Client: An arginine on a helix of the target, a CBS domain-containing protein from Thiotrichales, lies among acidic and hydrophobic side chains of an 80-residue minibinder.

The target is: MADVSLSVRHYMSNRLATLYERQDIREAVKVFTERNLFGGAVLDNLGNLVGILSVTDCIDVALRSGYHSGWRGTVGERMSRDVRTVDAEDSILDVAKMFMDDHYRRYPVVDDNRVVGVITRLDVLKALRTIGDSGFPV

The starting binder is: HETPADFLVESLEVAGQYVGKNLEFVEIIAKLVLAEVRDNVFTDDELRRIKSQARKVIALLPDTPDGRKVRRVLEAILRQ

How do they meet?

Consultant: Everything said here about structures, outcomes and binding comes from computed predictions, not measurements. That arginine, target R129, forms salt bridges with binder E2 and E10. The binder's first two helices cover target M100, L122, L125 and L128, while its other acidic residues pair with target K97 and R121.

Client: What does E to S at position 10 do?

Consultant: It ranks far better and becomes the running best. In helix 1, the salt bridge and packing against target R129 give way to a hydrogen bond. With binder E2 already supplying a negative charge, a small neutral partner may suit that arginine better.

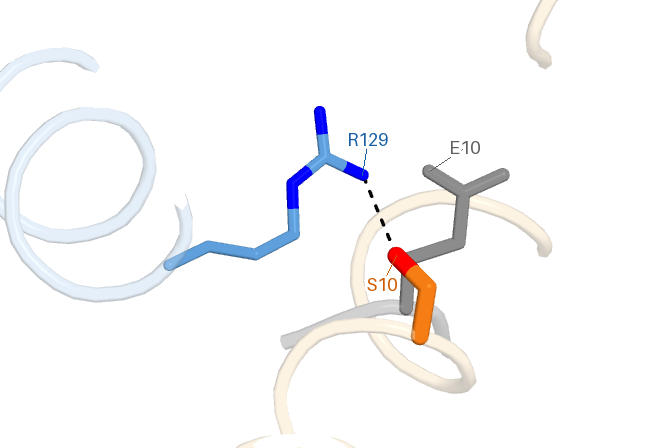
E to S at position 10 beside target R129, with the old side chain gray, the new one orange and target residues blue. Dashes in these pictures mark polar contacts in a single prediction; the text counts only contacts that most of the models share.

Client: And I to Y at position 28, in helix 2?

Consultant: The predicted effect is strongly negative. The isoleucine rests against target M100, whereas the variant cannot be placed reliably. Tyrosine may be too bulky here.

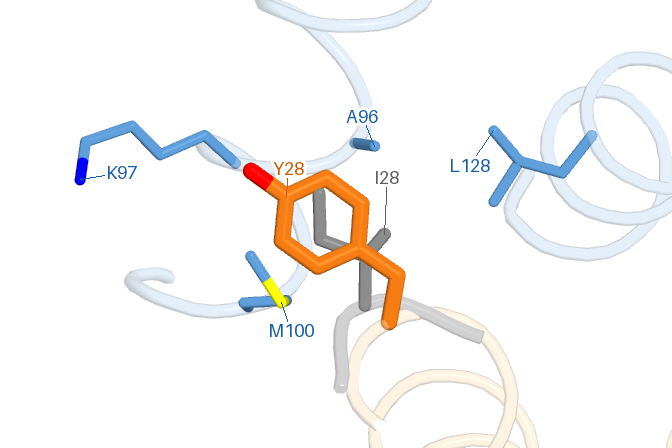
I to Y at position 28, with target A96, K97, M100 and L128.

Client: How about K to E at position 56?

Consultant: The ranking is essentially unchanged, so lysine stays. Neither side chain at this helix 3 position keeps contact with the target.

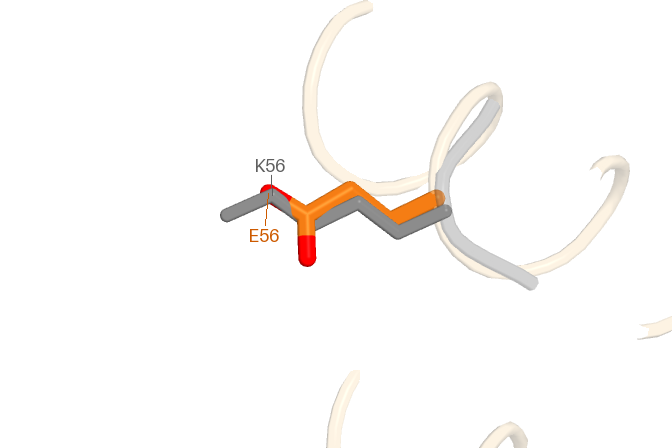
K to E at position 56, with no target residue near enough to draw.

Client: What of E to R at position 2 with S to R at position 10?

Consultant: Together they rank far worse. Both original residues engage target R129, and the variant has no dependable placement. Repulsion between arginines is plausible, though the round does not separate the edits.

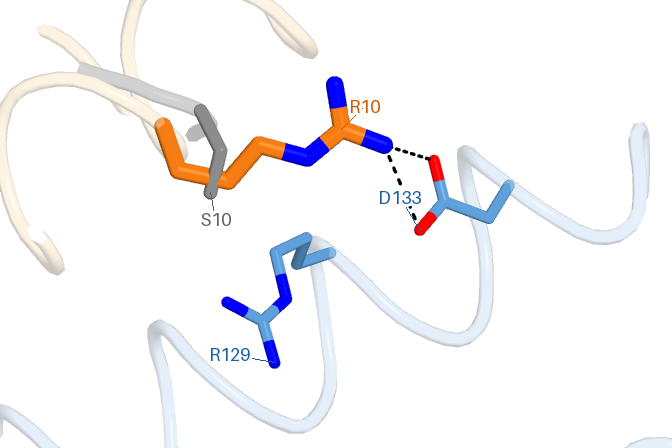
S to R at position 10, with target R129 and D133.

Client: And L to P at position 8 with E to A at position 36?

Consultant: This pair has a large negative predicted effect, and its placement is uncertain. Binder L8 only grazes target L125, while E36 pairs with target R121 and lies against L122. Proline could disrupt helix 1, and alanine cannot form a salt bridge; either might be responsible.

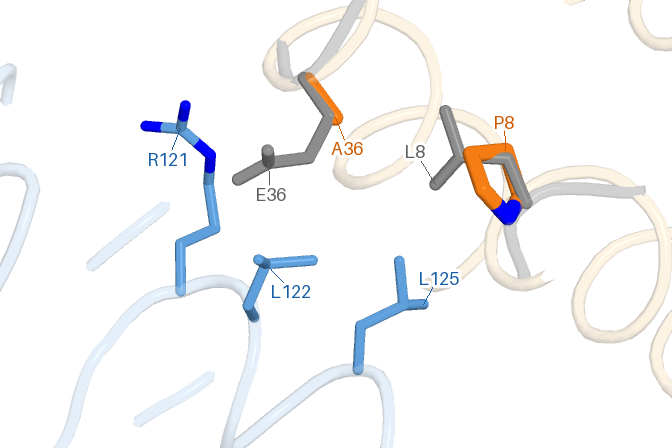
L to P at position 8 and E to A at position 36, overlaid on the earlier pose with target R121, L122 and L125.

Client: What follows from N to A at position 22 with L to Q at position 32?

Consultant: The design ranks far worse, with no clear binding arrangement. In the running best, loop residue N22 hydrogen-bonds to the backbone of target V138, and L32 sits against target R121 and L125. Losing that bond, making a hydrophobic contact polar, or both could explain it.

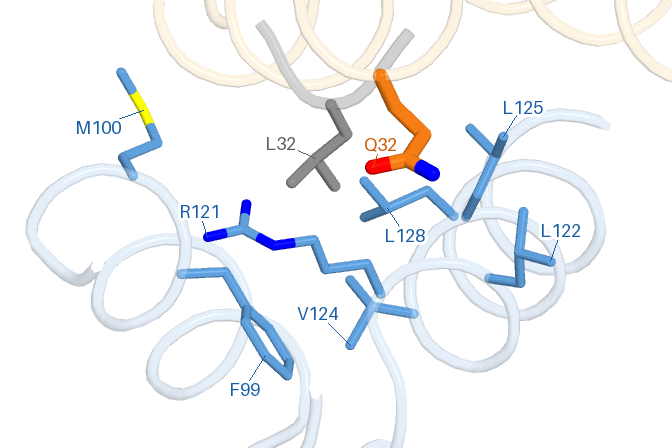
L to Q at position 32, with target residues including F99, R121 and L125.

Client: What about E to N at position 2 alone?

Consultant: It ranks far worse. This loop position loses its salt bridge to target R129, and binder F7 loses its packing against target L125 and R129. The negative charge seems to help seat this end of the binder.

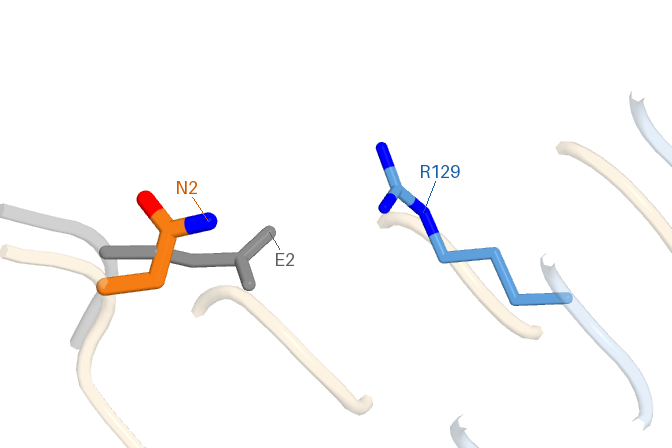
E to N at position 2, with target R129.

Client: How does E to F at position 24 fare?

Consultant: The predicted effect is large and negative. This helix 2 residue trades a salt bridge with target K97 for packing against K97 and M100. The ring apparently cannot make up for the charge pair.

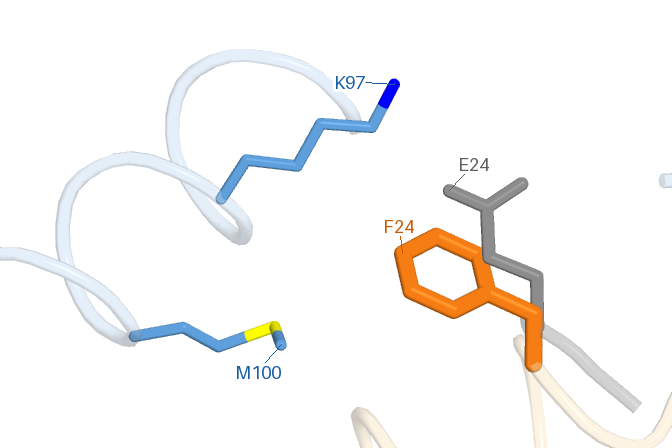
E to F at position 24, with target K97 and M100.

Client: And L to S at position 47?

Consultant: It ranks about level and is not carried forward. Neither residue has a lasting target contact from this spot in helix 3.

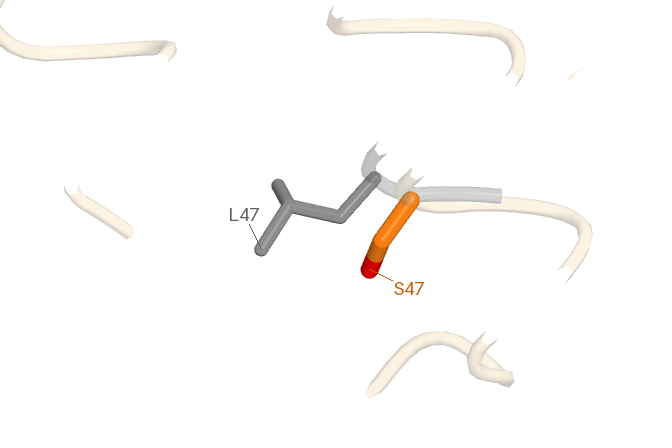
L to S at position 47, with no target residue near enough to draw.

Client: What about E to A at position 2 with E to G at position 36?

Consultant: That variant ranks far worse. These positions lose their salt bridges to target R129 and R121, and the binder sits differently, with G36 just brushing target F38 and V55. The acids may help orient it, although glycine could also loosen helix 2.

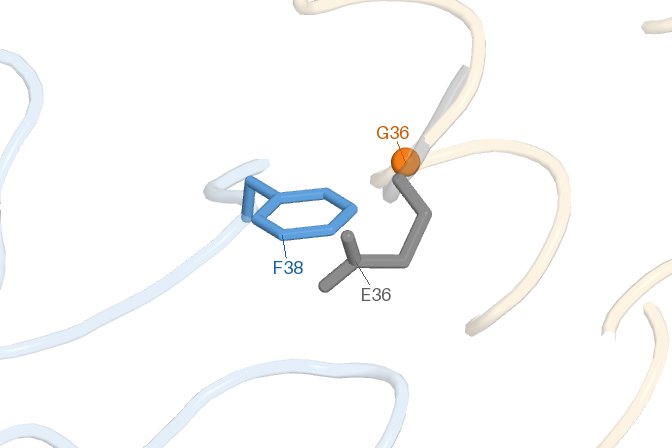
E to G at position 36 near target F38, with the old binder overlaid on the new pose.

Client: And K to V at position 31 with L to F at position 32?

Consultant: The predicted effect is positive, and both edits join the running best. Binder V31 touches target M100, as the lysine does. F32 keeps the leucine's contacts with target R121 and L125 and also reaches A96, F99 and V124, although binder E36 loses its salt bridge to R121. The ring plausibly fills this hydrophobic patch more fully, but neither edit can be credited alone.

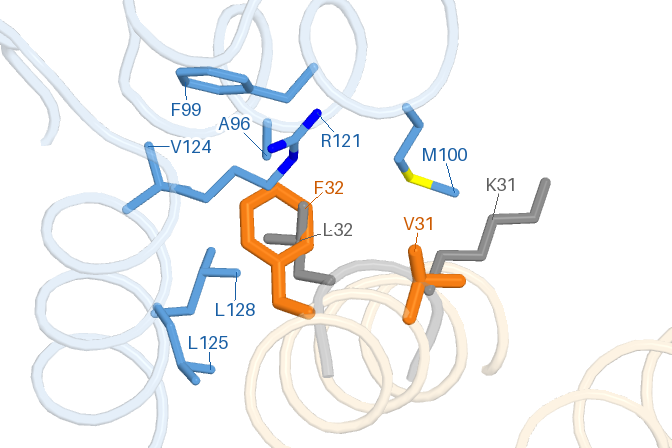
K to V at position 31 and L to F at position 32, with target residues including A96, F99, M100 and V124.

Client: What does E to A at position 2 do by itself?

Consultant: It ranks worse than the running best. Like asparagine, alanine gives up the salt bridge to target R129 and offers no stable contact in return, again suggesting that the charge matters.

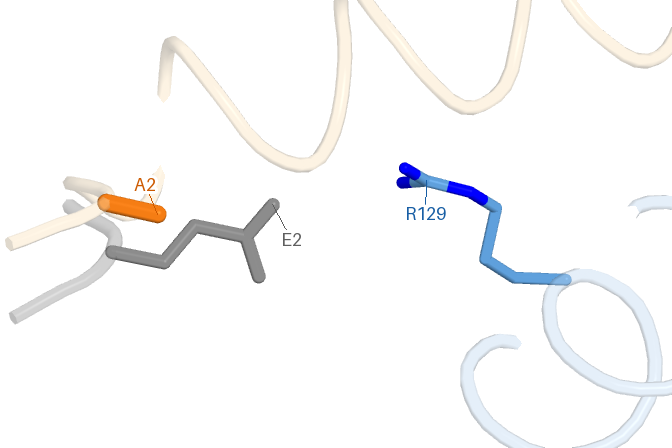
E to A at position 2, with target R129.

Client: How about F to Y at position 7 with S to D at position 10?

Consultant: Their predicted effect is strongly negative. Binder Y7 keeps the phenylalanine's contacts with target K126 and R129 but loses L122 and L125, while D10 replaces the serine's hydrogen bond to R129 with a salt bridge. Reduced hydrophobic packing or the return of an acid at position 10 could be the cause.

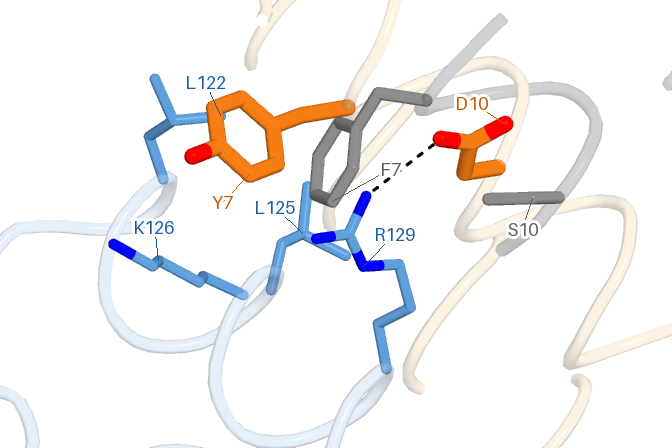
F to Y at position 7 and S to D at position 10, with target L122, L125, K126 and R129.

Client: And E to R at position 27 with F to Q at position 32?

Consultant: The combination ranks far worse. Position 27 only skims target M100 either way. Binder Q32 hydrogen-bonds to the backbone of target A96 and still meets R121 and L125, but loses F99 and V124. Binder E24 also loses its salt bridge to target K97. A polar group in the hydrophobic patch is a likely cost, though the arginine may contribute.

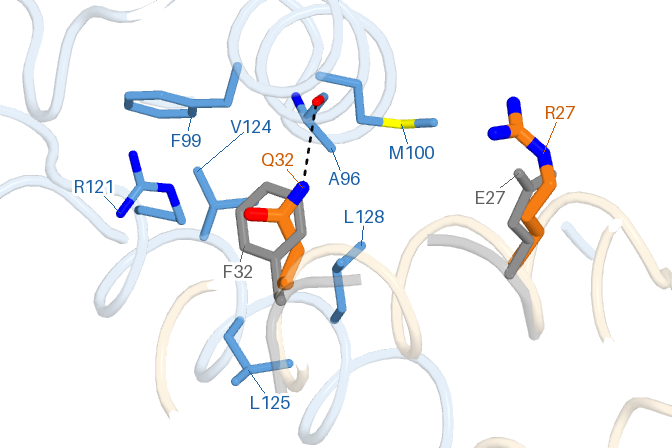
E to R at position 27 and F to Q at position 32, with target residues including A96, F99, M100 and V124.

Client: What happens with F to V at position 7?

Consultant: It ranks better and is carried forward. Valine keeps the contacts with target L122, L125 and K126 but not R129, and binder P4 now meets L122. Binder Y18, N22 and E36 lose contacts with target F136, V138 and L122, respectively. A smaller side chain may seat helix 1 better, but the contacts do not clearly explain the gain.

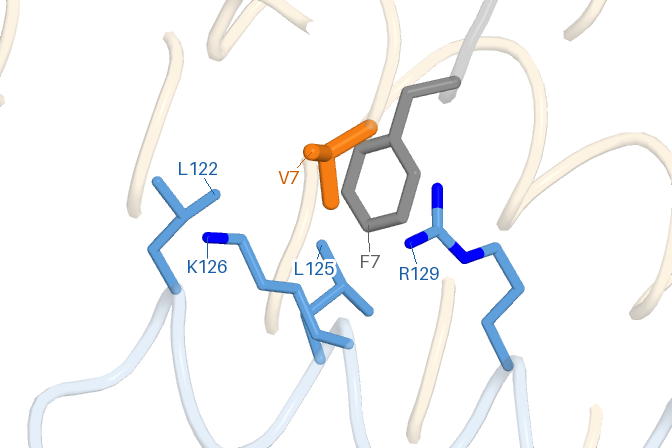
F to V at position 7, with target L122, L125, K126 and R129.

Client: And S to Y at position 11?

Consultant: Here the predicted effect is sharply negative. The serine in helix 1 lies against target L125, and the variant has no trustworthy placement. There is probably too little room for a ring.

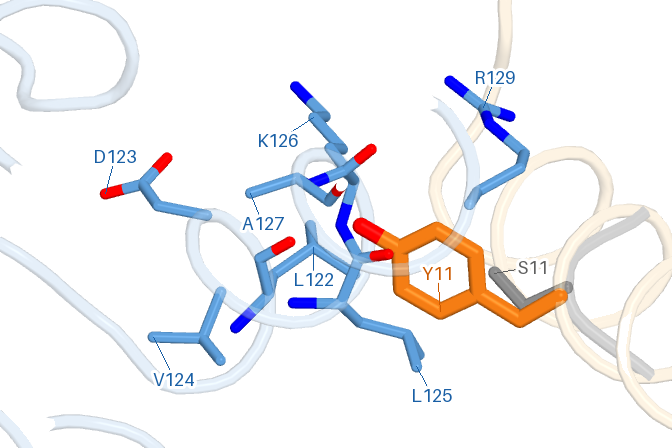
S to Y at position 11, overlaid on the earlier pose with target residues including L122, L125 and R129.

Client: What about P to R at position 4?

Consultant: It ranks about the same, so proline stays. Both residues touch target L122 from the start of helix 1, and arginine adds no salt bridge.

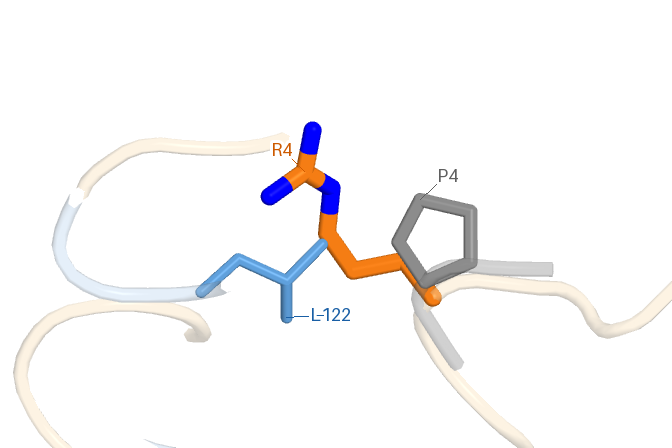
P to R at position 4, with target L122.

Client: And P to K at position 4?

Consultant: The predicted effect is neutral, and the running best stands. Lysine preserves the contact with target L122, which binder E36 also regains, without evident benefit.

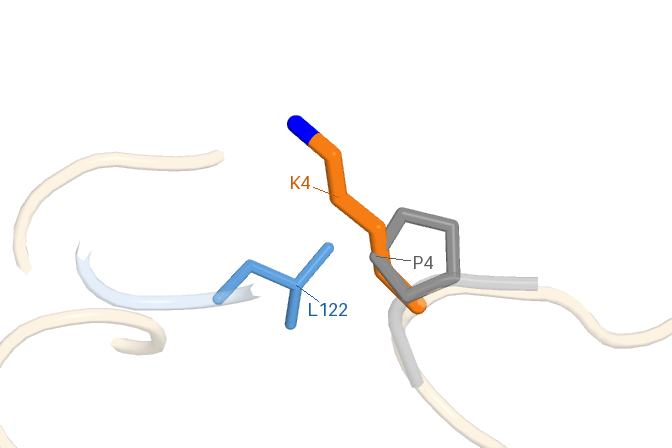
P to K at position 4, with target L122.

Client: How does P to I at position 4 compare?

Consultant: The ranking hardly moves, and the edit is not kept. Isoleucine also meets target L122, while binder V14 gains contact with target D133 and binder E36 with L122. This position seems to tolerate varied side chains.

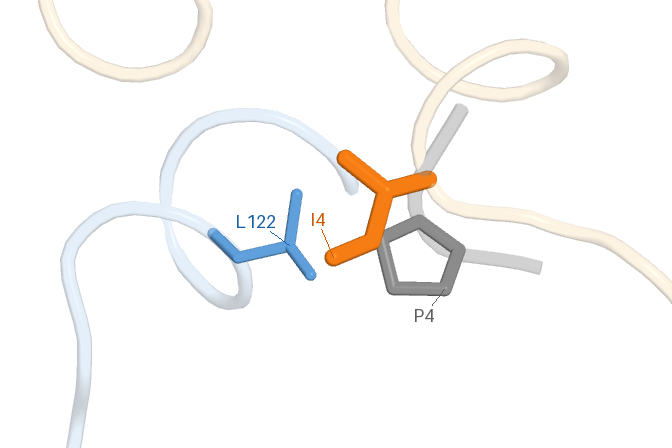
P to I at position 4, with target L122.

Client: Which design is best overall?

Consultant: The one combining F to V at position 7, E to S at position 10, K to V at position 31 and L to F at position 32. It ranks far better than the start, and its interface is predicted with confidence.

Its sequence is: HETPADVLVSSLEVAGQYVGKNLEFVEIIAVFVLAEVRDNVFTDDELRRIKSQARKVIALLPDTPDGRKVRRVLEAILRQ

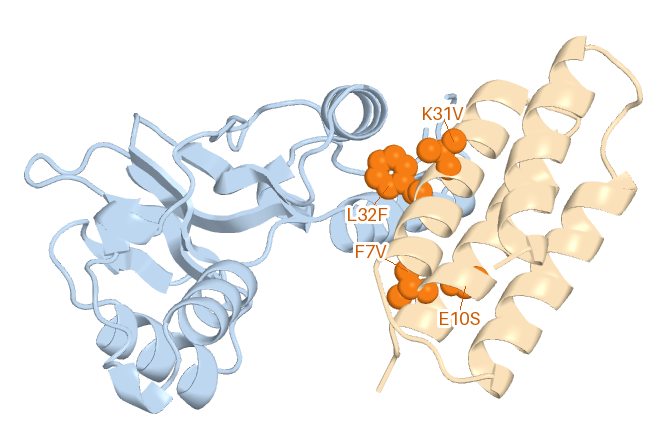
The final complex, with the target pale blue, the binder pale orange and side chains that differ from the start as orange spheres.

Client: What does this target want from a binder?

Consultant: The predictions favor a hydrophobic center with well-placed polar partners around it. Near target R129, they favor glutamate at binder position 2 and a small, neutral serine at 10. Against target L122 and L125, they favor compact residues: valine at 7 and serine at 11. On helix 2, they favor isoleucine at 28 and the pairing of V31 with F32, covering the patch around target F99, M100 and V124. Glutamate is preferred to phenylalanine at 24, although its salt bridge is not among the final design's contacts.

Binder F25, I29 and V33 extend the hydrophobic face, Y18 and N22 hydrogen-bond to the target's backbone, and D39 pairs with target R121, though no round isolates their value. Positions 4, 47 and 56 tolerate the edits tried. The predictions disfavor removing the acid at 2 or placing tyrosine at 11 or 28. On the evidence of paired edits only, they also disfavor glutamine at 32, arginine or aspartate at 10, and helix-weakening residues at 8 or 36.